The surface this binder covers on Protein S100 from perching birds (Passeriformes) is mostly helical. It takes in part of the first helix, a central loop and helix, and a long stretch of the last helix, mixing nonpolar side chains with polar and charged ones.

Target sequence: MGSQLEGAMETLINVFHHYSGKEGDKYKLSKKELKELLQSELGCFLETQKDAGAVEKIMQDLDENGDGEVDFQEFVVLVAALTVACNTFFWENA

The starting design, a helical minibinder of 92 residues: SEEEEELSEEEERLLAALAKVRVIFIIEILENPKLKRKFLRAVKWFKGQKEMLRRLLERSRAMRKFVKHFHKEAEEEEKQGGGKEIMEIIRQ

A model of the two together, with the target as the first chain:
């Protein structure tokens, strides 16, 4: 019963590695892998031409090393930030 | 709650609050200055993406349920005196 958060953590880890394990460095997400993850796991997040630049913006802000890839810690930052933004938006429009 | 003197008072408050709202990943972000800056920038950017957020919330029942559940948990923690700080962190 107290494992909902543990289940969410396992899901995040599994989702990250599912996409990061496809090509190249299996422990980091390329730009392509991040886009696939966002499209497949977050539904309509990337639907418009304005959204086409979102992956580049995310990579630019998260990719501290400049290697064009996102590690798990940076992925967690992305998920947490999106969760907070969604929570704020729902609170404001409920 | 009784606290170990080895942890800073701030650290114990953050851990207790996050455990109650089940947002464990925030602790890791808050303890790393580089990740904290990235988090705050990302939150600000995502908050500006209202159309993306609207589409996500309209089409994701799971996210809508999560947000409602989170509001209930945060409200209960504020009554207990611990949730105020974590709500401030999340709202940033």
């Amino acid at each position: 019963m107290g494992s909902q958060l543990e289940g969410a953590m396992e899901t995040l880890i599994n989702v990250f590695h599912h996409y990061s394990g496809k090509e190249g460095d299996k422990y980091k997400l390329s730009k392509k892998e991040l886009k696939e993850l966002l499209q497949s796991e977050l539904g309509c997040f990337l639907e418009t031409q304005k959204d086409a630049g979102a992956v580049e913006k995310i990579m630019q802000d998260l990719d501290e090393n400049g290697d064009g890839e996102v590690d798990f810690q940076e992925f967690v930052v992305l998920v947490a930030a999106l969760t907070v933004a969604c929570n704020t938006f729902f609170w404001e429009n409920a | 709650s009784e606290e170990e003197e080895e942890l800073s008072e701030e650290e114990e408050r953050l851990l207790a609050a996050l455990a109650k709202v089940r947002v464990i990943f925030i602790i890791e972000i808050l303890e790393n200055p580089k990740l904290k800056r990235k988090f705050l920038r990302a939150v600000k950017w995502f908050k500006g993406q209202k159309e993306m957020l609207r589409r996500l919330l309209e089409r994701s029942r799971a996210m809508r349920k999560f947000v409602k559940h989170f509001h209930k948990e945060a409200e209960e923690e504020e009554k207990q005196g611990g949730g105020k700080e974590i709500m401030e962190i999340i709202r940033q």

Every structure and binding effect described here comes from prediction rather than measurement. Each step applies a few swaps to the template, meaning the best binder so far. The starting design has no reliable predicted placement on the target.

As for step one, Lys47Asn + Leu53Met, the binder ends up with worse predicted binding. The swaps remove a charge from helix 2 and put a more flexible side chain in helix 3, but with neither version docking convincingly, there are no contacts to explain the drop.

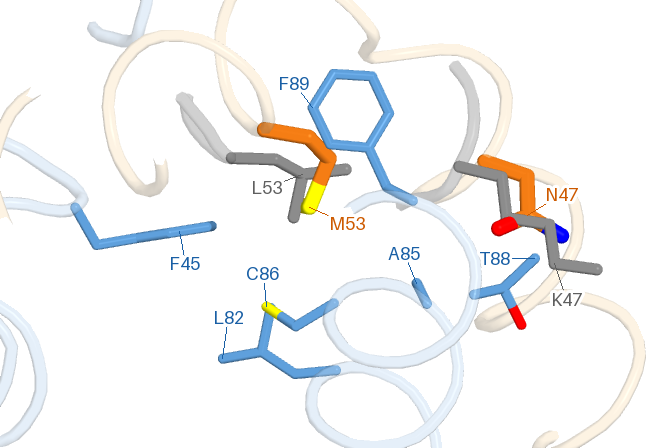
Leu53Met and Lys47Asn, with old side chains in gray and new ones in orange, near target residues including Ala85, Thr88 and Phe89 in blue. Dashes in these pictures mark polar contacts in a single prediction; the text follows the consensus of the predictions, so the two can differ.

The way I see it, Leu53Phe + Arg55Trp is a predicted loss for binding. Two large aromatic groups on helix 3 still leave the binder without a settled position, and the starting design remains the template.

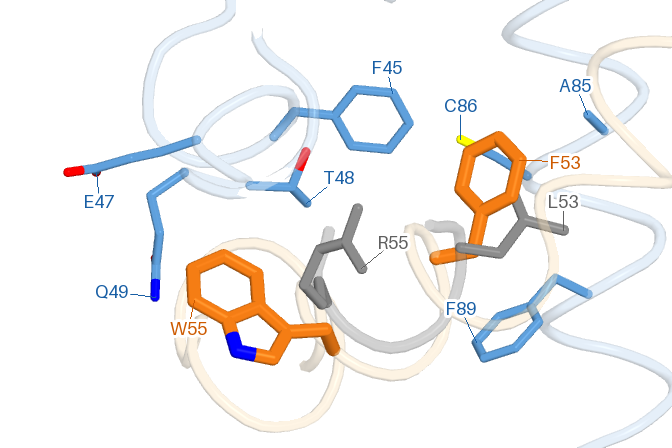
Arg55Trp and Leu53Phe near target Phe45, Glu47 and Phe89, with the old binder laid onto the new pose.

Scoring Phe46Asn + Arg59Thr + His71Leu suggests poorer binding to the target. Helix 2 gives up an aromatic ring, helix 3 a charge and helix 4 a polar ring. The placement stays too uncertain to show which matters.

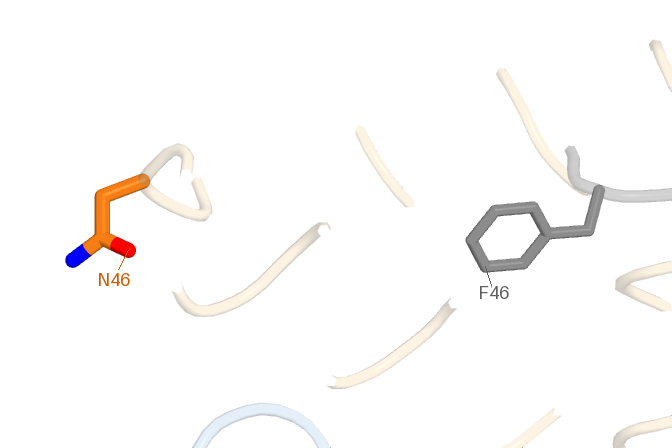
Phe46Asn, with the old binder laid onto the new pose and no target residue close enough to draw.

Here is the call for Arg13Ala + Lys50Pro: predicted binding is sharply up. The binder now docks in a definite way, with Ala13 in helix 1 just grazing target Gln4 and Pro50 resting against target Phe89. Proline may steady the start of helix 3 while offering the aromatic ring a nonpolar partner, though the two swaps' effects cannot be separated. Both go into the template.

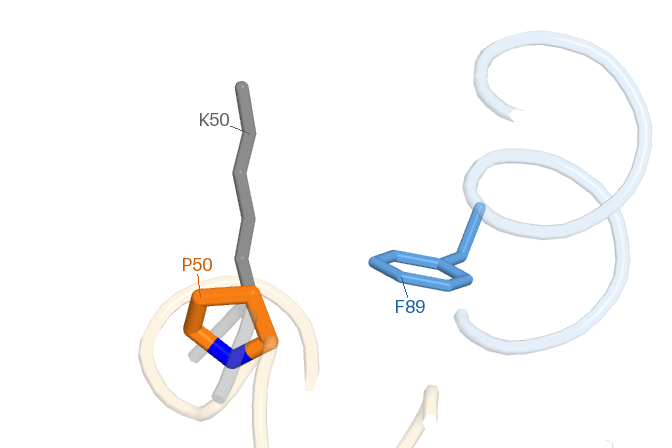
Lys50Pro beside target Phe89.

Per the model, Leu14Phe + Ala42Leu + Ile90Met probably enhances recognition of the target. In helix 1, Phe14 trades the leucine's contact with target Gln4 for Gly7, Ala8 and Thr11. In helix 2, where alanine hardly reached the target, Leu42 nestles against its Ile58, Asp61, Leu62 and Leu78. Met90 in helix 5 keeps its contacts with target Asn87 and Thr88 and adds Val84. Fuller nonpolar packing plausibly explains the gain, and all three swaps carry forward.

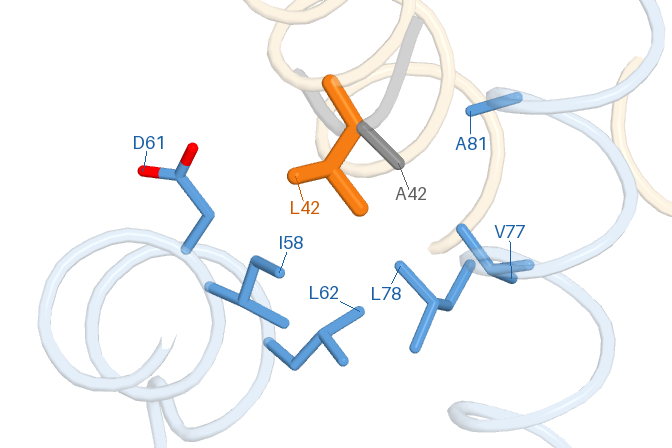
Ala42Leu among target Ile58, Asp61, Leu62 and Leu78.

With Leu53Lys + Leu57Val + Phe66Asn, the binder ends up far worse in predicted binding. The template's two leucines cover target Ala85, Cys86, Phe89 and Phe90, and its Phe66 lies on target Thr83. The variant has no dependable placement, perhaps because a charge and smaller side chains suit this largely greasy stretch poorly.

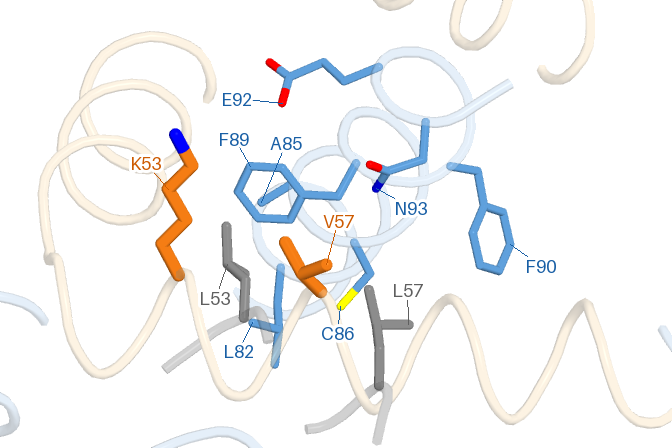
Leu53Lys and Leu57Val near target Ala85, Cys86, Phe89 and Phe90.

I read Ala17Thr + Arg22Lys + Ile26Val as a large predicted loss. In the template, these helix 1 residues touch target Gln4, Val79, Ala80 and Thr83, with the arginine hydrogen bonding to that threonine. None of the replacements holds a steady contact, suggesting that even mild swaps can together loosen a helix's fit.

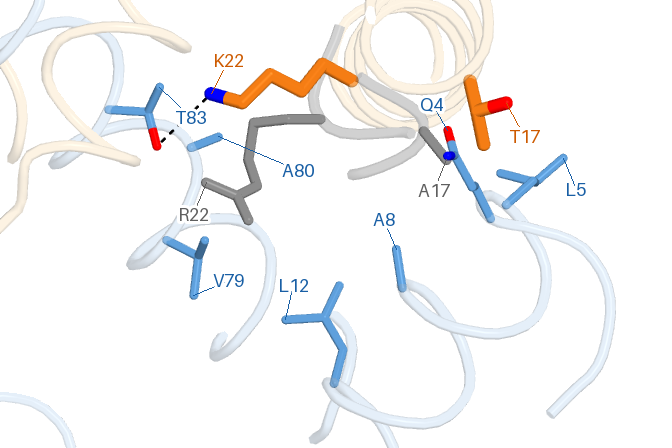
Arg22Lys and Ala17Thr near target Gln4, Val79 and Thr83.

Scoring Ile26Leu + Phe39His + Leu53Gly suggests much poorer binding. The original residues cover Ala80, Ala81, Val84, Ala85, Cys86 and Phe89 on the target's last helix, and the variant no longer docks reliably. Histidine is more polar than phenylalanine, and glycine offers no side chain and favors helices less, so lost packing is a likely cause.

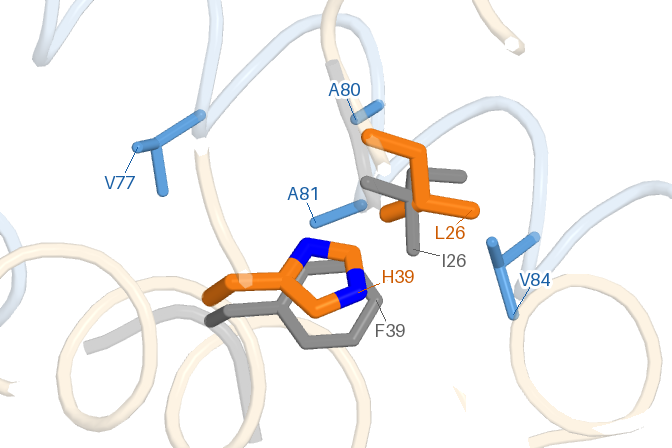
Phe39His and Ile26Leu near target Val77, Ala80, Ala81 and Val84.

The call for Leu18Ile + Trp45Phe + Lys47Arg is that predicted binding is flat. Ile18 still touches target Ala8, Phe45 adds target Ile58 to Ala54 and Lys57, and Arg47 gains a hydrogen bond to target Thr88. The extra contacts bring no clear benefit, so the template stays.

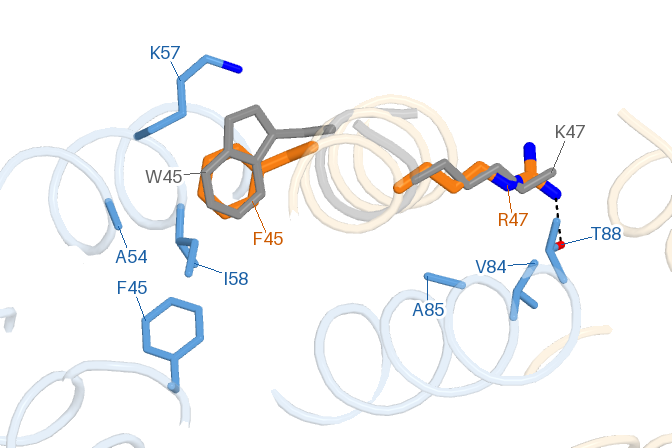
Trp45Phe and Lys47Arg near target Ala54, Lys57, Ile58 and Thr88.

Per the model, Arg41Ala + Arg55Gly probably impairs recognition. Arg41 in helix 2 forms salt bridges with target Asp61 and Glu64, while Arg55 in helix 3 pairs with target Asp51 and hydrogen bonds to the backbone of Cys44. The alanine only brushes target Asp61 and the glycine holds nothing. Losing these charge pairs seems costly, although glycine could also weaken the helix.

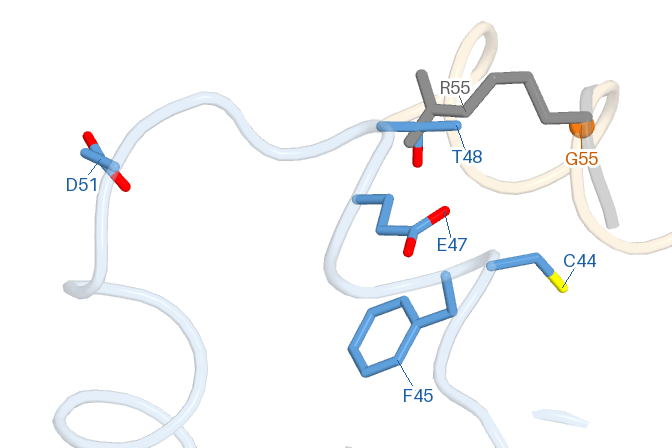
Arg55Gly near target Cys44, Thr48 and Asp51.

As for Leu42Phe + Ile89Tyr, predicted binding ends up far worse. Phe42 meets the same target residues as the leucine, and Tyr89 in helix 5 loses a faint touch on target Val84. These local contacts do not explain the size of the drop. Helix 1 also loses packing on target Gln4, Ala8 and Val79, so the added bulk may shift the binder.

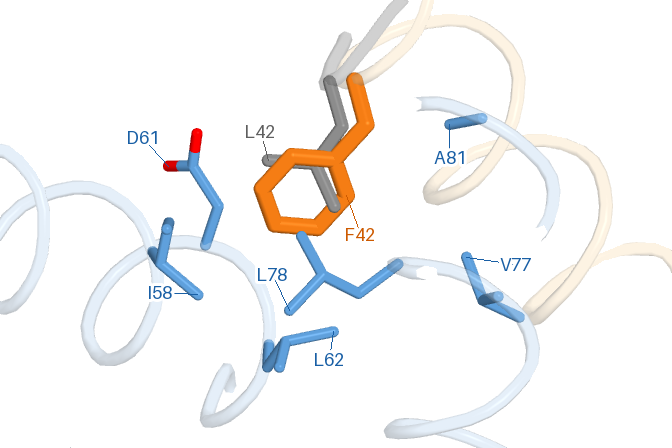
Leu42Phe among target Ile58, Asp61, Leu62 and Leu78.

The way I see it, Leu42Tyr + Lys68Phe + Phe70Tyr is a heavy loss for modelled binding. In the template's helix 4, Lys68 lies on target Phe90, and Phe70 on target Thr83, Val84 and Asn87. The variant finds no trustworthy position. Added hydroxyl groups may be hard to bury, and a large ring may again crowd binder position 42.

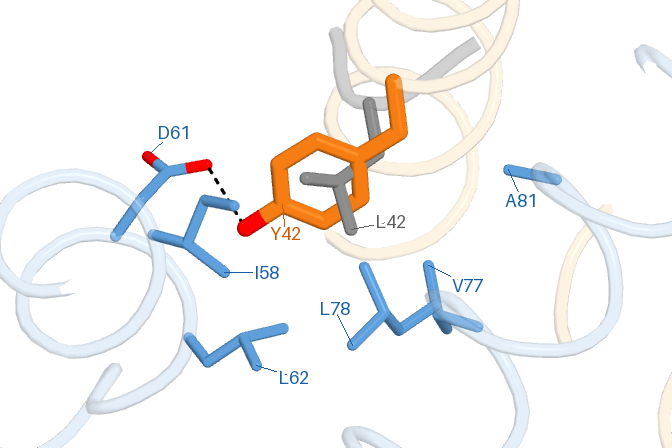
Leu42Tyr near target Ile58, Leu62 and Leu78.

Scoring Arg22Met + Glu76Ala suggests better binding to the target. Met22 gives up the arginine's hydrogen bond to target Thr83 but still packs there and on Val79, and adds Ala80. An uncharged chain plausibly suits this mostly nonpolar patch. Binder position 76 in helix 4 has no lasting contact either way, though an indirect contribution is possible. Both swaps join the template.

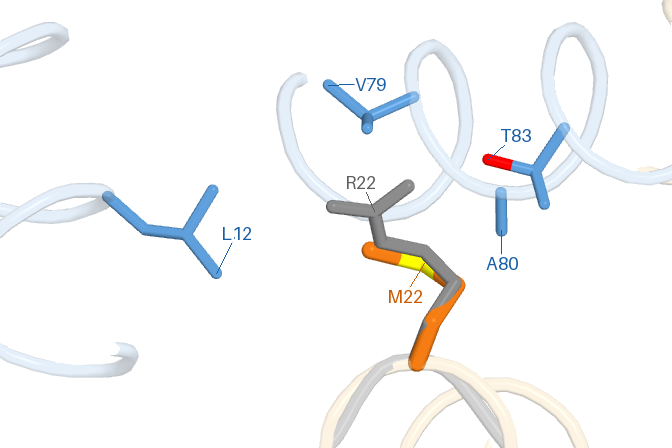
Arg22Met near target Leu12, Val79, Ala80 and Thr83.

Here is the call for Ala16Lys + Phe25Gln + Glu28Ala: computed binding is about level. Binder positions 16 and 28 in helix 1 stay clear of the target. Gln25 keeps target Val76 but loses the ring's contacts with Met9 and Leu12, apparently at little cost. The template is unchanged.

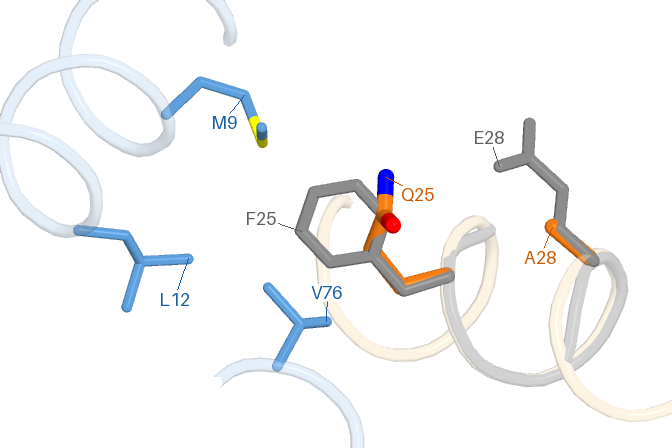
Phe25Gln and Glu28Ala with target Met9, Leu12 and Val76.

Per the model, Ala16Lys + Phe66Tyr probably leaves recognition intact. Lys16 again finds no target partner. Tyr66 keeps the ring's packing on target Thr83 and adds a hydrogen bond, which may only repay the cost of taking those groups out of water. Neither swap is kept.

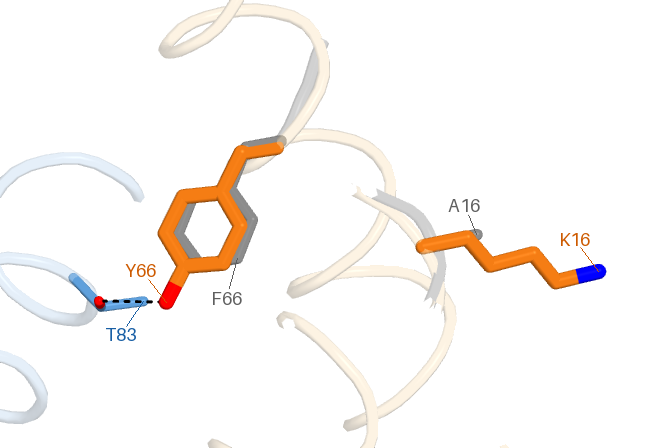
Phe66Tyr and Ala16Lys with target Thr83.

With Arg59Lys + Phe66Tyr, the design is expected to bind about as well as before. Lys59 in helix 3 preserves the arginine's packing on target Cys44 and its salt bridge to Glu47, so either positive side chain seems to serve. Tyr66 repeats its hydrogen bond, and the template stands.

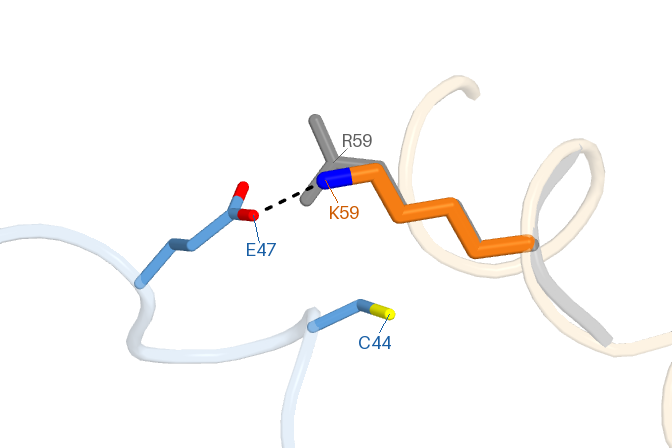
Arg59Lys beside target Cys44 and Glu47.

To my eye, Val21Leu + Arg59Lys is a non-event for predicted binding. The longer Leu21 in helix 1 reaches target Ala8 as well as Leu5 and Met9, and Lys59 again keeps the salt bridge, while binder Trp45 slips off target Ile58. The swaps are not retained.

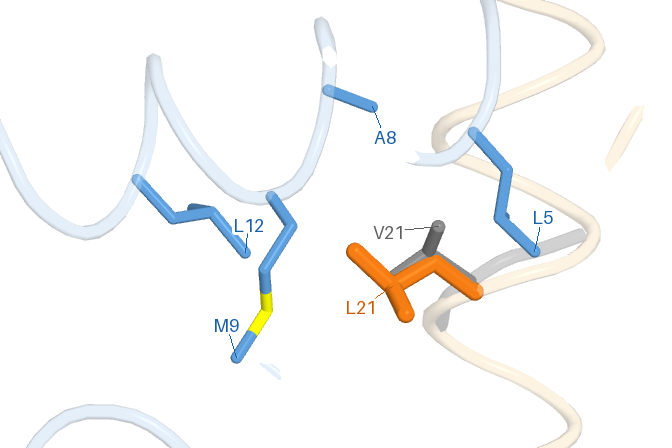
Val21Leu near target Leu5, Ala8 and Met9.

Scoring Met22His + Leu42Val suggests essentially unchanged binding. His22 retains only target Val79, while Val42 keeps target Leu62, picks up Ala81 and lets go of Ile58, Asp61 and Leu78. The thinner contacts do not explain the tie, but a smaller branched side chain appears tolerable at binder position 42. The template remains as it is.

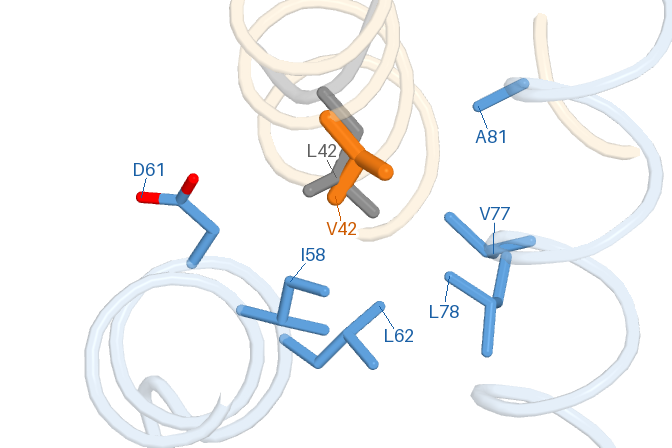
Leu42Val near target Ile58, Leu62, Leu78 and Ala81.

The call for Leu35Gln + Phe39Val + Val67Ala is that predicted binding is down. In helix 2, Gln35 keeps target Gln73 but loses Val77, and Val39 gains target Val77 but no longer reaches Val84. Ala67 in helix 4 keeps target Phe90 while losing Cys86 and Asn87. Sparser cover of the target's last helix is a reasonable explanation.

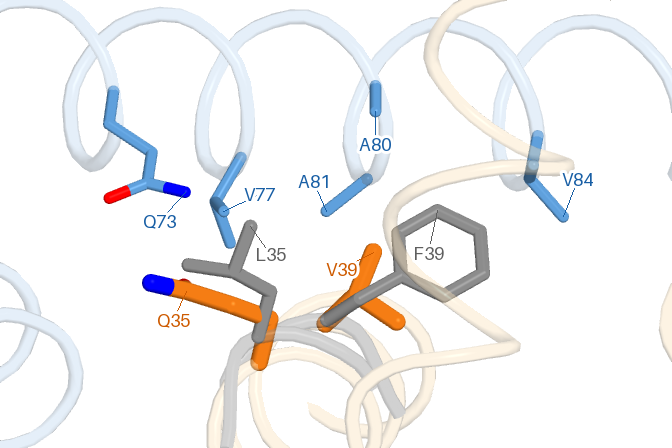
Phe39Val and Leu35Gln near target Gln73, Val77, Ala80 and Val84.

The best design overall carries Arg13Ala + Leu14Phe + Arg22Met + Ala42Leu + Lys50Pro + Glu76Ala + Ile90Met. It has a confidently modelled interface and is predicted to bind far better than the start.

Its sequence: SEEEEELSEEEEAFLAALAKVMVIFIIEILENPKLKRKFLRLVKWFKGQPEMLRRLLERSRAMRKFVKHFHKEAEAEEKQGGGKEIMEIMRQ

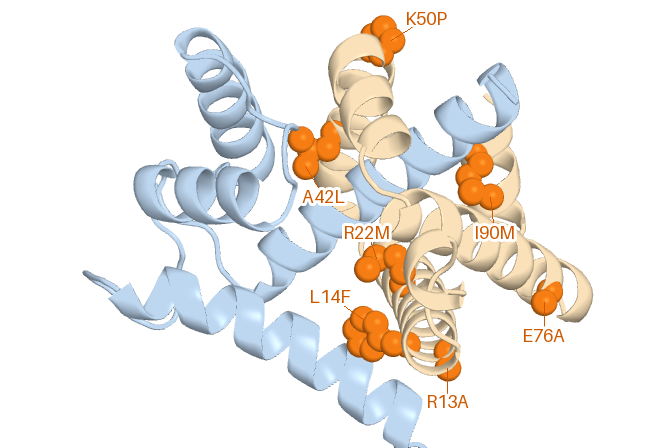
The whole final complex, with the target in pale blue, the binder in pale orange and side chains that differ from the start as orange spheres.

For this target, the predictions favor broad nonpolar cover of its last helix, supplied by binder Met22, Ile26, Phe39, Phe46, Pro50, Leu53, Leu57, Val67 and Phe70, with Phe14, Leu18 and Val21 against the target's first helix. They favor a medium aliphatic side chain such as leucine or valine at binder position 42, and positive charges at 41, 55 and 59 facing the target's acidic residues.

Because the swaps come in groups, advice on any one position is an inference. Still, the predictions argue against large aromatic rings at binder position 42, against stripping the arginines at 41 and 55, and against small or polar replacements at 39, 53, 57 and 67. An extra hydrogen bond from position 47 or 66 brings no clear predicted gain, so keeping the nonpolar face filled and its neighboring charges paired looks like the better priority.